The surface that this binder covers on its target, a bacterial MIP18 family-like domain-containing protein, is made mostly of loops. It includes an acidic stretch, a loop carrying a proline and a phenylalanine, and a region near the end of the chain where tryptophans mix with arginines.

The target sequence is: MTDQTATSPDTGAHAAPPPAAPEAPAFDPMARAKELAILDALRTVVDPEIGMNVVELALIKQIITGPDQTEVKMILTTPFCPYAGSMIQQIKEATEEVVGHDVKVTLLAERWDPRDAGLMW

The starting design, a helical minibinder of 66 residues, is: NLWRRMMELLYEYLADPSKRKEFEDFMEDMLEKIKEKARQGDKNAEIYKRIMIKQIREYYEYRRLR

Predicted starting complex, target first:
């Protein structure tokens, strides 16, 4: 039901109440725009056996953008094939098309939960 | 939750190879239950069926390499 497998677009931390000089993370509209563009590109990466893209499957957990560095943190639906090289390569290439530099793809140990992809019954 | 239970059995099997049959039986029985729900018109079960078929194929490929 409720799940600690977070919603994918958690991009920040924020500080507590704002009196004098709260240390809230600076929201960067250009970084957010880049993240959204990456997510749109990743919708072209489809698992052909399932028929859903990697964004719909909730496989993309974090996108970290910088001027010369981008990292995509992801999970897989199954631990049996913990390195799905073709899908990882497709994610890397689709992201590089958006950002124009080399992209690091990191597999996380987090377990996939079908409920995050809207699969409940 | 059948998915959670299946993953628990997987990790028990990875820690204790004598649990292989229990895990495999559960996983295959889970697919049959999902197929039954899909025949009843449950659209999420149809997608879940495809996921389970993929998982079973990947598992047996993994097992073959061991």
């Amino acid at each position: 039901m409720t799940d600690q497998t977070a919603t994918s677009p958690d991009t920040g931390a924020h500080a507590a109440p704002p009196p004098a000089a709260p240390e809230a993370p600076a929201f960067d509209p250009m970084a957010r725009a880049k993240e959204l563009a990456i997510l749109d590109a990743l919708r072209t990466v489809v698992d052909p056996e399932i028929g859903m893209n990697v964004v719909e499957l909730a496989l993309i957990k974090q996108i970290i953008t910088g001027p010369d560095q981008t990292e995509v943190k992801m999970i897989l639906t199954t631990p049996f094939c913990p390195y799905a090289g073709s899908m990882i390569q497709q994610i890397k290439e689709a992201t590089e098309e958006v950002v124009g530099h080399d992209v690091k793809v990191t597999l996380l140990a987090e377990r996939w939960d079908p409920r995050d992809a809207g699969l409940m019954w | 939750n059948l998915w959670r239970r299946m993953m628990e059995l997987l990790y028990e099997y990875l820690a204790d190879p004598s649990k292989r049959k229990e895990f495999e039986d559960f996983m295959e029985d889970m697919l049959e239950k999902i197929k039954e729900k899909a025949r009843q018109g449950d659209k999420n079960a149809e997608i879940y069926k495809r996921i389970m078929i993929k998982q079973i194929r990947e598992y047996y490929e993994y097992r073959r390499l061991r």

All structures and outcomes described here are computed predictions, and none has been tested by experiment.

At the start, helix 1 of the binder lays W3 against target W112 and P114, and L10 against target P79 and F80. Helix 2 meets target W121 through I34 and K37. Helix 3 runs along the acidic loop, pairing K54 with target D47 and R57 with target E49, and reaches target F80 with Y59. Every edit is made in the binder, and each design is compared with the baseline, the best design up to that point.

With L10->W, predicted binding is weaker. The leucine in helix 1 rests against target P79 and F80, whereas the tryptophan design has no reliable placement on the target. The large double ring may be more than this spot can hold.

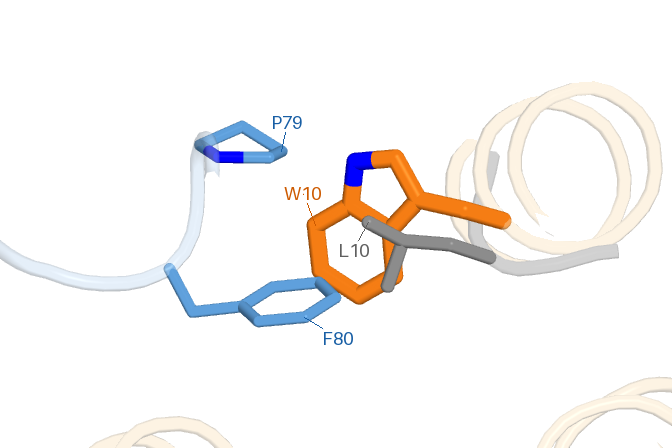
L10->W beside target P79 and F80, with the old side chain in gray, the new one in orange and target residues in blue. Only one of the repeated predictions is pictured each time, with dashes for its possible hydrogen bonds; the discussion ignores those that don't recur across predictions.

E58->Y leaves predicted binding about the same. The glutamate in helix 3 touches target C81 and lies near the like charge of target E49. Tyrosine instead hydrogen bonds to E49 and lies against target F80, C81, P82 and Y83. Hydrogen bonds appear elsewhere too, while binder K37 leaves target W121. An interface can look richer without a predicted gain, and the edit is not kept.

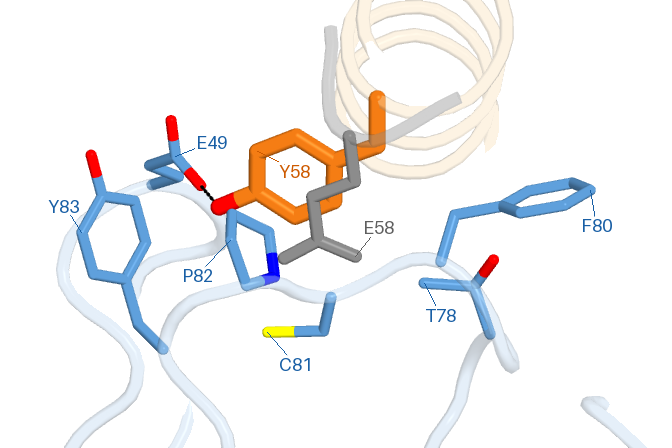
E58->Y among target E49, T78, F80, C81, P82 and Y83.

The edit Q55->K is computed to be strongly unfavorable. This helix 3 glutamine only grazes target T77 and T78, yet with lysine the binder cannot be placed with confidence. One possible reason is that a long, charged side chain is costly to shield from water beside these uncharged threonines.

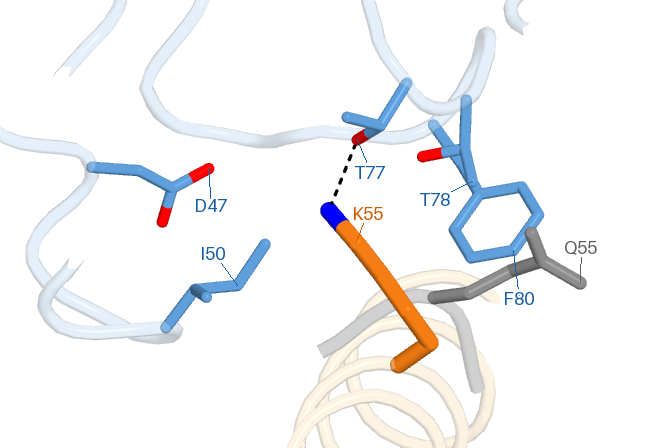
Q55->K with target D47, I50, T77, T78 and F80.

Predicted binding is much weaker with R50->P. The arginine lies against target I50 and hydrogen bonds to its backbone. Proline cannot donate that bond and tends to kink a helix, so damage to helix 3 may also explain why no dependable complex emerges.

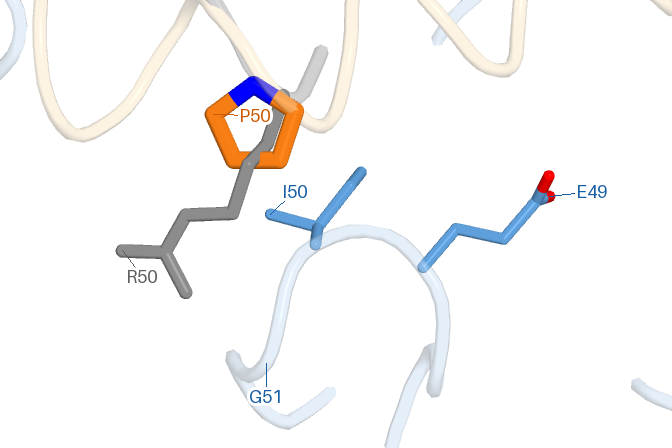
R50->P laid onto the earlier design's pose, near target E49, I50 and G51.

With Y11->D, predicted binding is much stronger. The tyrosine in helix 1 simply leans on target R111, while aspartate forms a salt bridge with it, and binder M7 now touches the same arginine. A negative charge appears to suit this partner far better than an aromatic ring does. This design becomes the baseline, so D11 is carried forward.

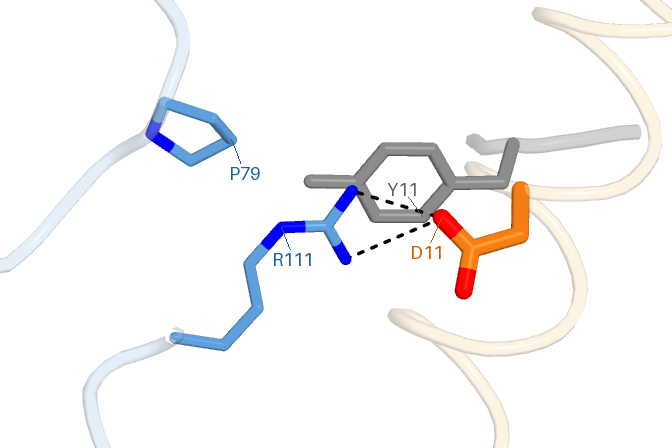
Y11->D next to target P79 and R111.

Y59->R greatly reduces predicted binding. The tyrosine in helix 3 sits against target F80, and the arginine design yields no trustworthy binding arrangement. A flexible, charged side chain is probably a poor substitute for a ring against this nonpolar residue.

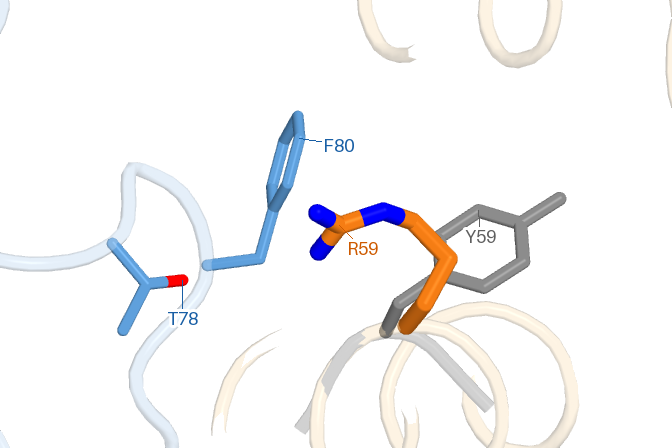
Y59->R beside target T78 and F80.

Predicted binding is essentially unchanged by N44->D. The asparagine, early in helix 3, contacts target W121, whereas aspartate only brushes target G118 and L119. A few other contacts drop away, including that of binder M7 with target R111. The asparagine seems to contribute little, and the baseline stays as it is.

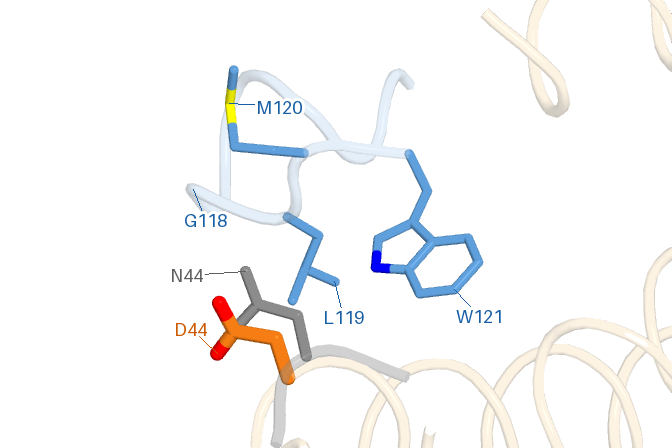
N44->D with target G118, L119, M120 and W121.

The pair F23->E/Q55->A is computed to be highly unfavorable. In the baseline, F23 in helix 2 and Q55 in helix 3 both touch target F80, and Q55 also meets target T78. After the edits, the binder's position is uncertain. Putting a charge into the nonpolar cluster around F80 is a plausible cause, but this design cannot separate the two changes.

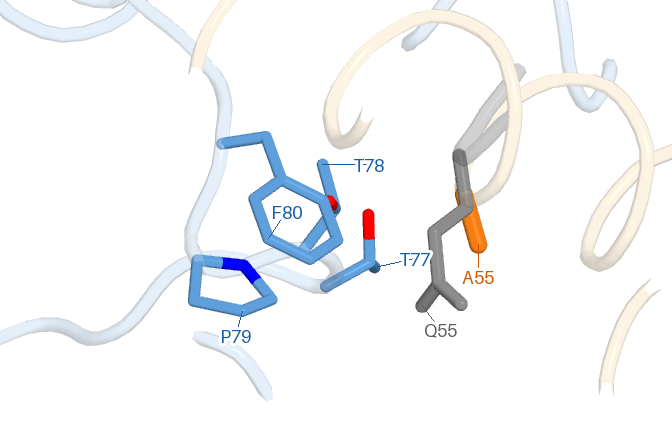
Q55->A laid onto the earlier design's pose, with target T77, T78, P79 and F80.

For Y59->W, predicted binding is much weaker. Tryptophan still reaches target F80, as tyrosine does, but the binder shifts on the target. Binder I47 loses target M52, and binder E58 loses target F80. Being aromatic is evidently not enough here, and the larger ring may fit only by displacing its surroundings.

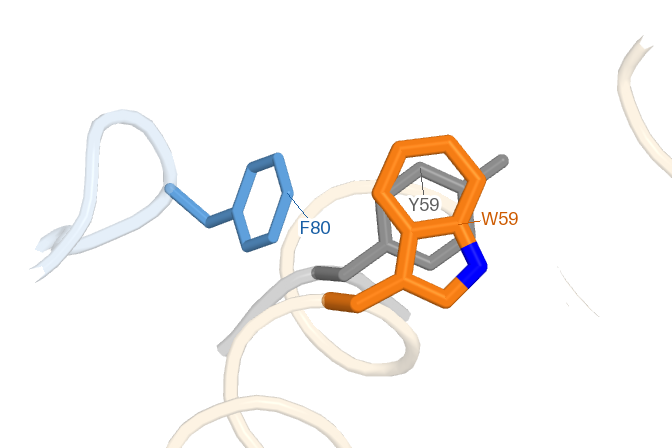
Y59->W against target F80.

W3->T sharply reduces predicted binding. The tryptophan near the start of helix 1 covers target W112 and P114 and hydrogen bonds to the backbone of W112. With threonine, no convincing complex forms. This small side chain probably lacks both the surface and the reach to do those jobs.

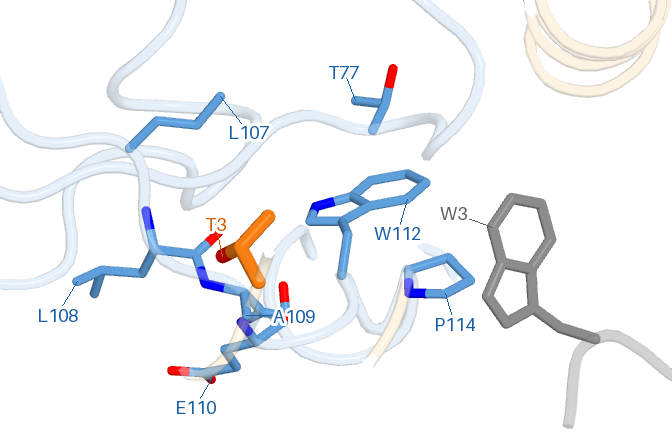
W3->T laid onto the earlier design's pose, with target residues including T77, W112 and P114.

Together, F23->N/L65->I give weaker predicted binding. Asparagine fails to keep the phenylalanine's contact with target F80, and position 65, at the end of helix 3, has no lasting contact with the target in either form. Binder Q55 also loses F80, and binder W3 loses its hydrogen bond to target W112. The contacts point toward position 23, although neither edit is tested alone.

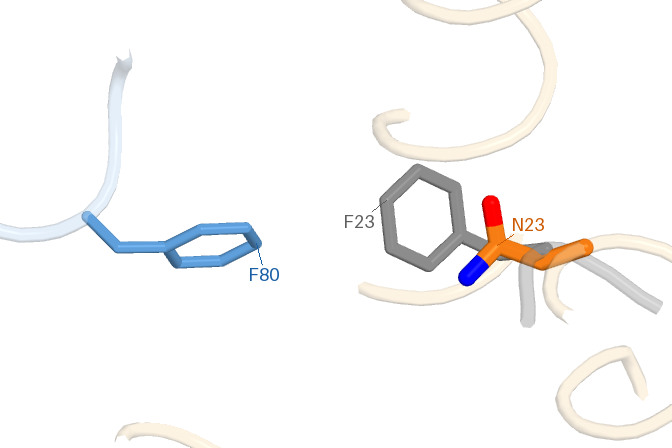
F23->N near target F80.

The design with L10->F/N44->D is computed to be roughly neutral and is not kept. Phenylalanine retains the leucine's contacts with target P79 and F80 and adds target R111, which binder M7 gives up. The aspartate again only skims the target. Since N44->D alone makes little difference, position 10 seems to accept a single ring without benefiting from it.

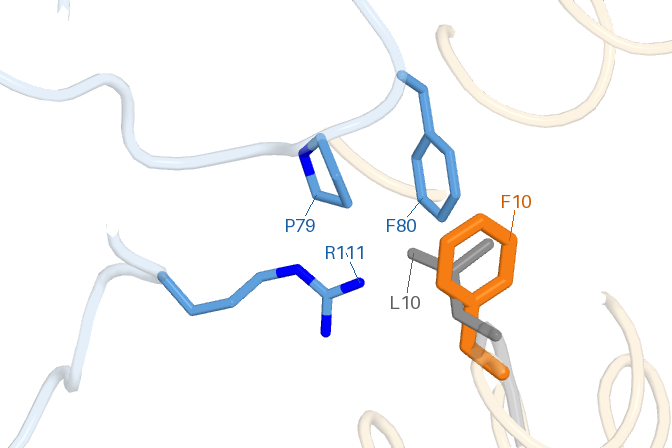
L10->F with target P79, F80 and R111.

With L14->E, predicted binding stays about level. The leucine in helix 1 makes no consistent contact with the target, while glutamate forms a salt bridge with target R111. That arginine already pairs with binder D11, so a second acid may add little. Binder R4 also comes near the like charge of target R115, which could offset a gain. The baseline keeps its leucine.

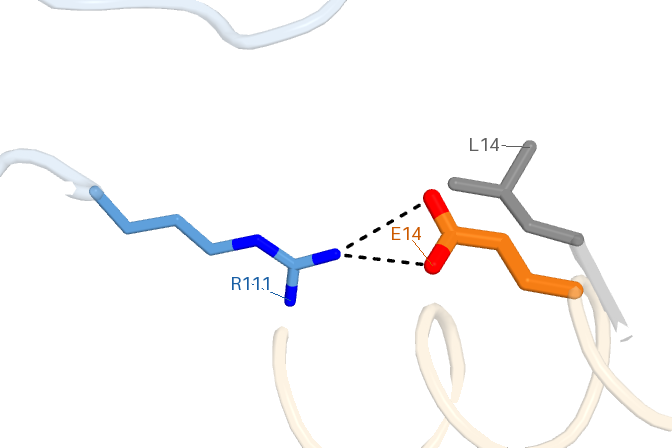
L14->E beside target R111.

Predicted binding is greatly reduced by R50->F/K54->R. In the baseline, binder R50 hydrogen bonds to the backbone of target I50, and binder K54 forms salt bridges with target D47 and E49. The edited binder finds no reliable placement. Phenylalanine cannot make the side-chain hydrogen bond, and arginine keeps the lysine's charge but changes its shape, so either or both could be responsible.

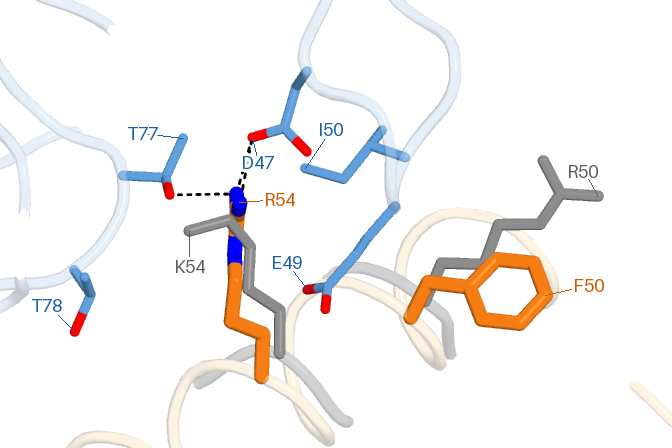
R50->F/K54->R with target D47, E49, I50, T77 and T78.

W3->V/Y59->D is computed to be very unfavorable. It removes the ring that covers target W112 and P114 along with the ring that meets target F80, leaving the binding mode uncertain. The share of each edit is unknown, but the result agrees with the single edits at both positions.

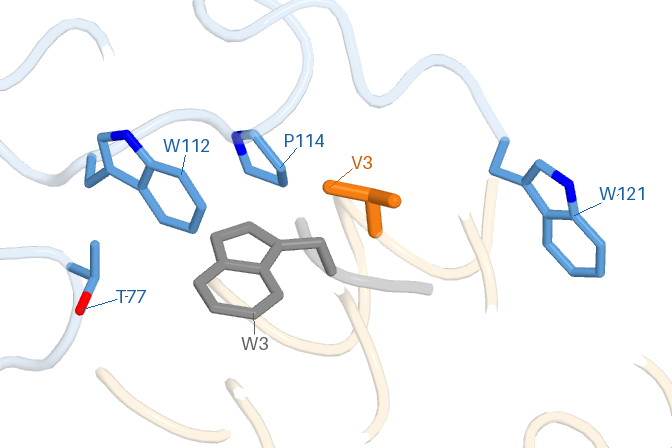
W3->V laid onto the earlier design's pose, near target T77, W112, P114 and W121.

For L14->Q/Y59->M, predicted binding is much weaker. Methionine still touches target F80, and the glutamine now reaches it too. Elsewhere, contacts are traded: binder M30 gains target W121, for example, while binder L10 loses target P79 and binder Y48 loses target P114. These changes do not clearly explain the outcome. A need for the tyrosine's particular shape would fit the other designs, though the glutamine may contribute.

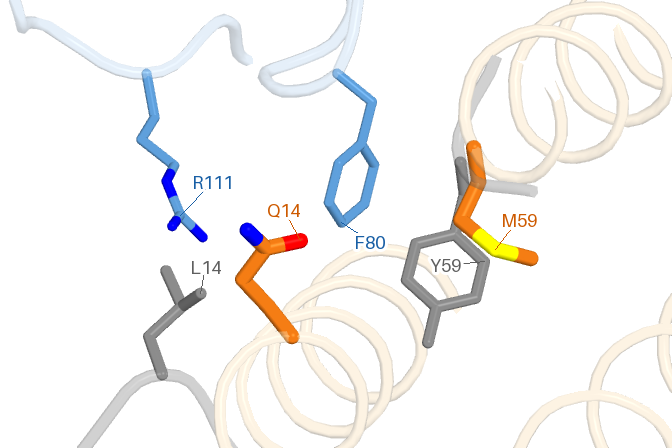
L14->Q/Y59->M with target F80 and R111.

E61->G makes predicted binding far weaker. Neither residue has a stable contact with the target, so direct contacts offer no explanation. Glycine favors helices much less than glutamate does and may loosen helix 3. Changes elsewhere are consistent with an indirect effect, as binder L10 leaves target P79 and F80 and binder K37 leaves target W121.

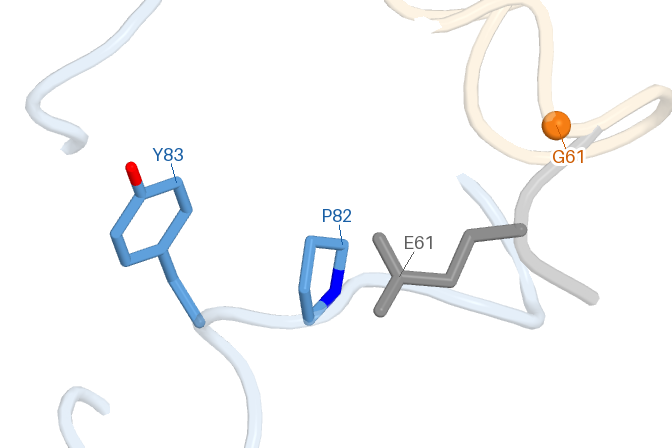
E61->G with target P82 and Y83.

With R4->D/Q55->A, predicted binding is improved, and both edits enter the baseline. The arginine in helix 1 has no steady partner and in several designs approaches the like charge of target R115. Aspartate forms a salt bridge with that residue. Alanine only grazes target T78 and F80, where glutamine makes fuller contact. Binder Y48 gains a hydrogen bond to the backbone of target M120, while a few contacts disappear, including the hydrogen bond from binder W3. The new charge pair is an appealing explanation, but neither edit is isolated. The result does show that alanine can be accommodated at position 55, which casts more suspicion on F23->E in the earlier pair.

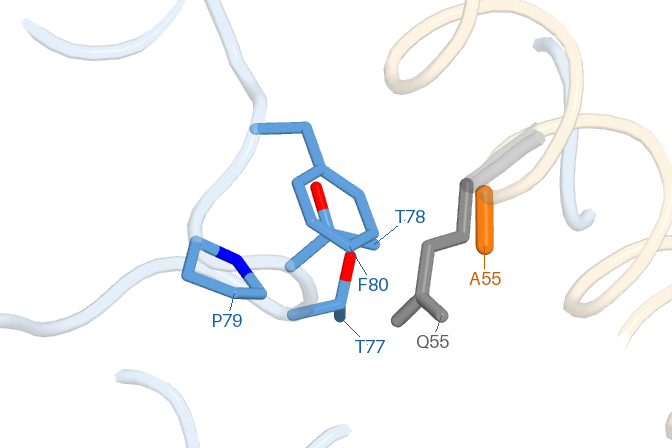
Q55->A beside target T77, T78, P79 and F80.

The best design overall therefore carries R4->D/Y11->D/Q55->A. Its predicted binding is much stronger than that of the start, and its interface is modelled with confidence.

Its sequence is: NLWDRMMELLDEYLADPSKRKEFEDFMEDMLEKIKEKARQGDKNAEIYKRIMIKAIREYYEYRRLR

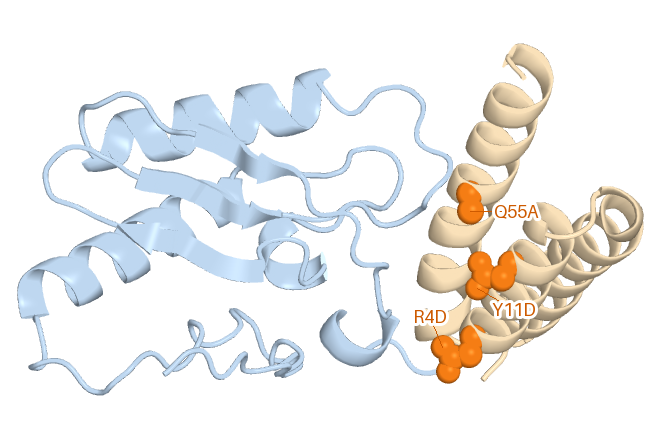
The whole final complex, with the target in pale blue, the binder in pale orange and the side chains that differ from the start as orange spheres.

Against this target, the predictions favor a binder that matches charges on two sides of a nonpolar surface. On helix 1, they favor an aspartate at position 11 facing target R111 and, less certainly, another at position 4 facing target R115. On helix 3, the best design keeps positive side chains, with K54 and R57 paired to target D47 and E49, and R50 bonded to the backbone of target I50.

The nonpolar contacts favor tryptophan at binder position 3, against target W112, P114 and W121, with binder M30, I34, Y48, I51 and M52 also gathered around W121. Target F80 is best served by binder Y59, F23 and either leucine or phenylalanine at position 10. Every design that replaces W3, F23, R50 or Y59 has weaker predicted binding. The predictions also argue against tryptophan at binder position 10, lysine at 55, and proline or glycine within helix 3, even at a position that does not touch the target.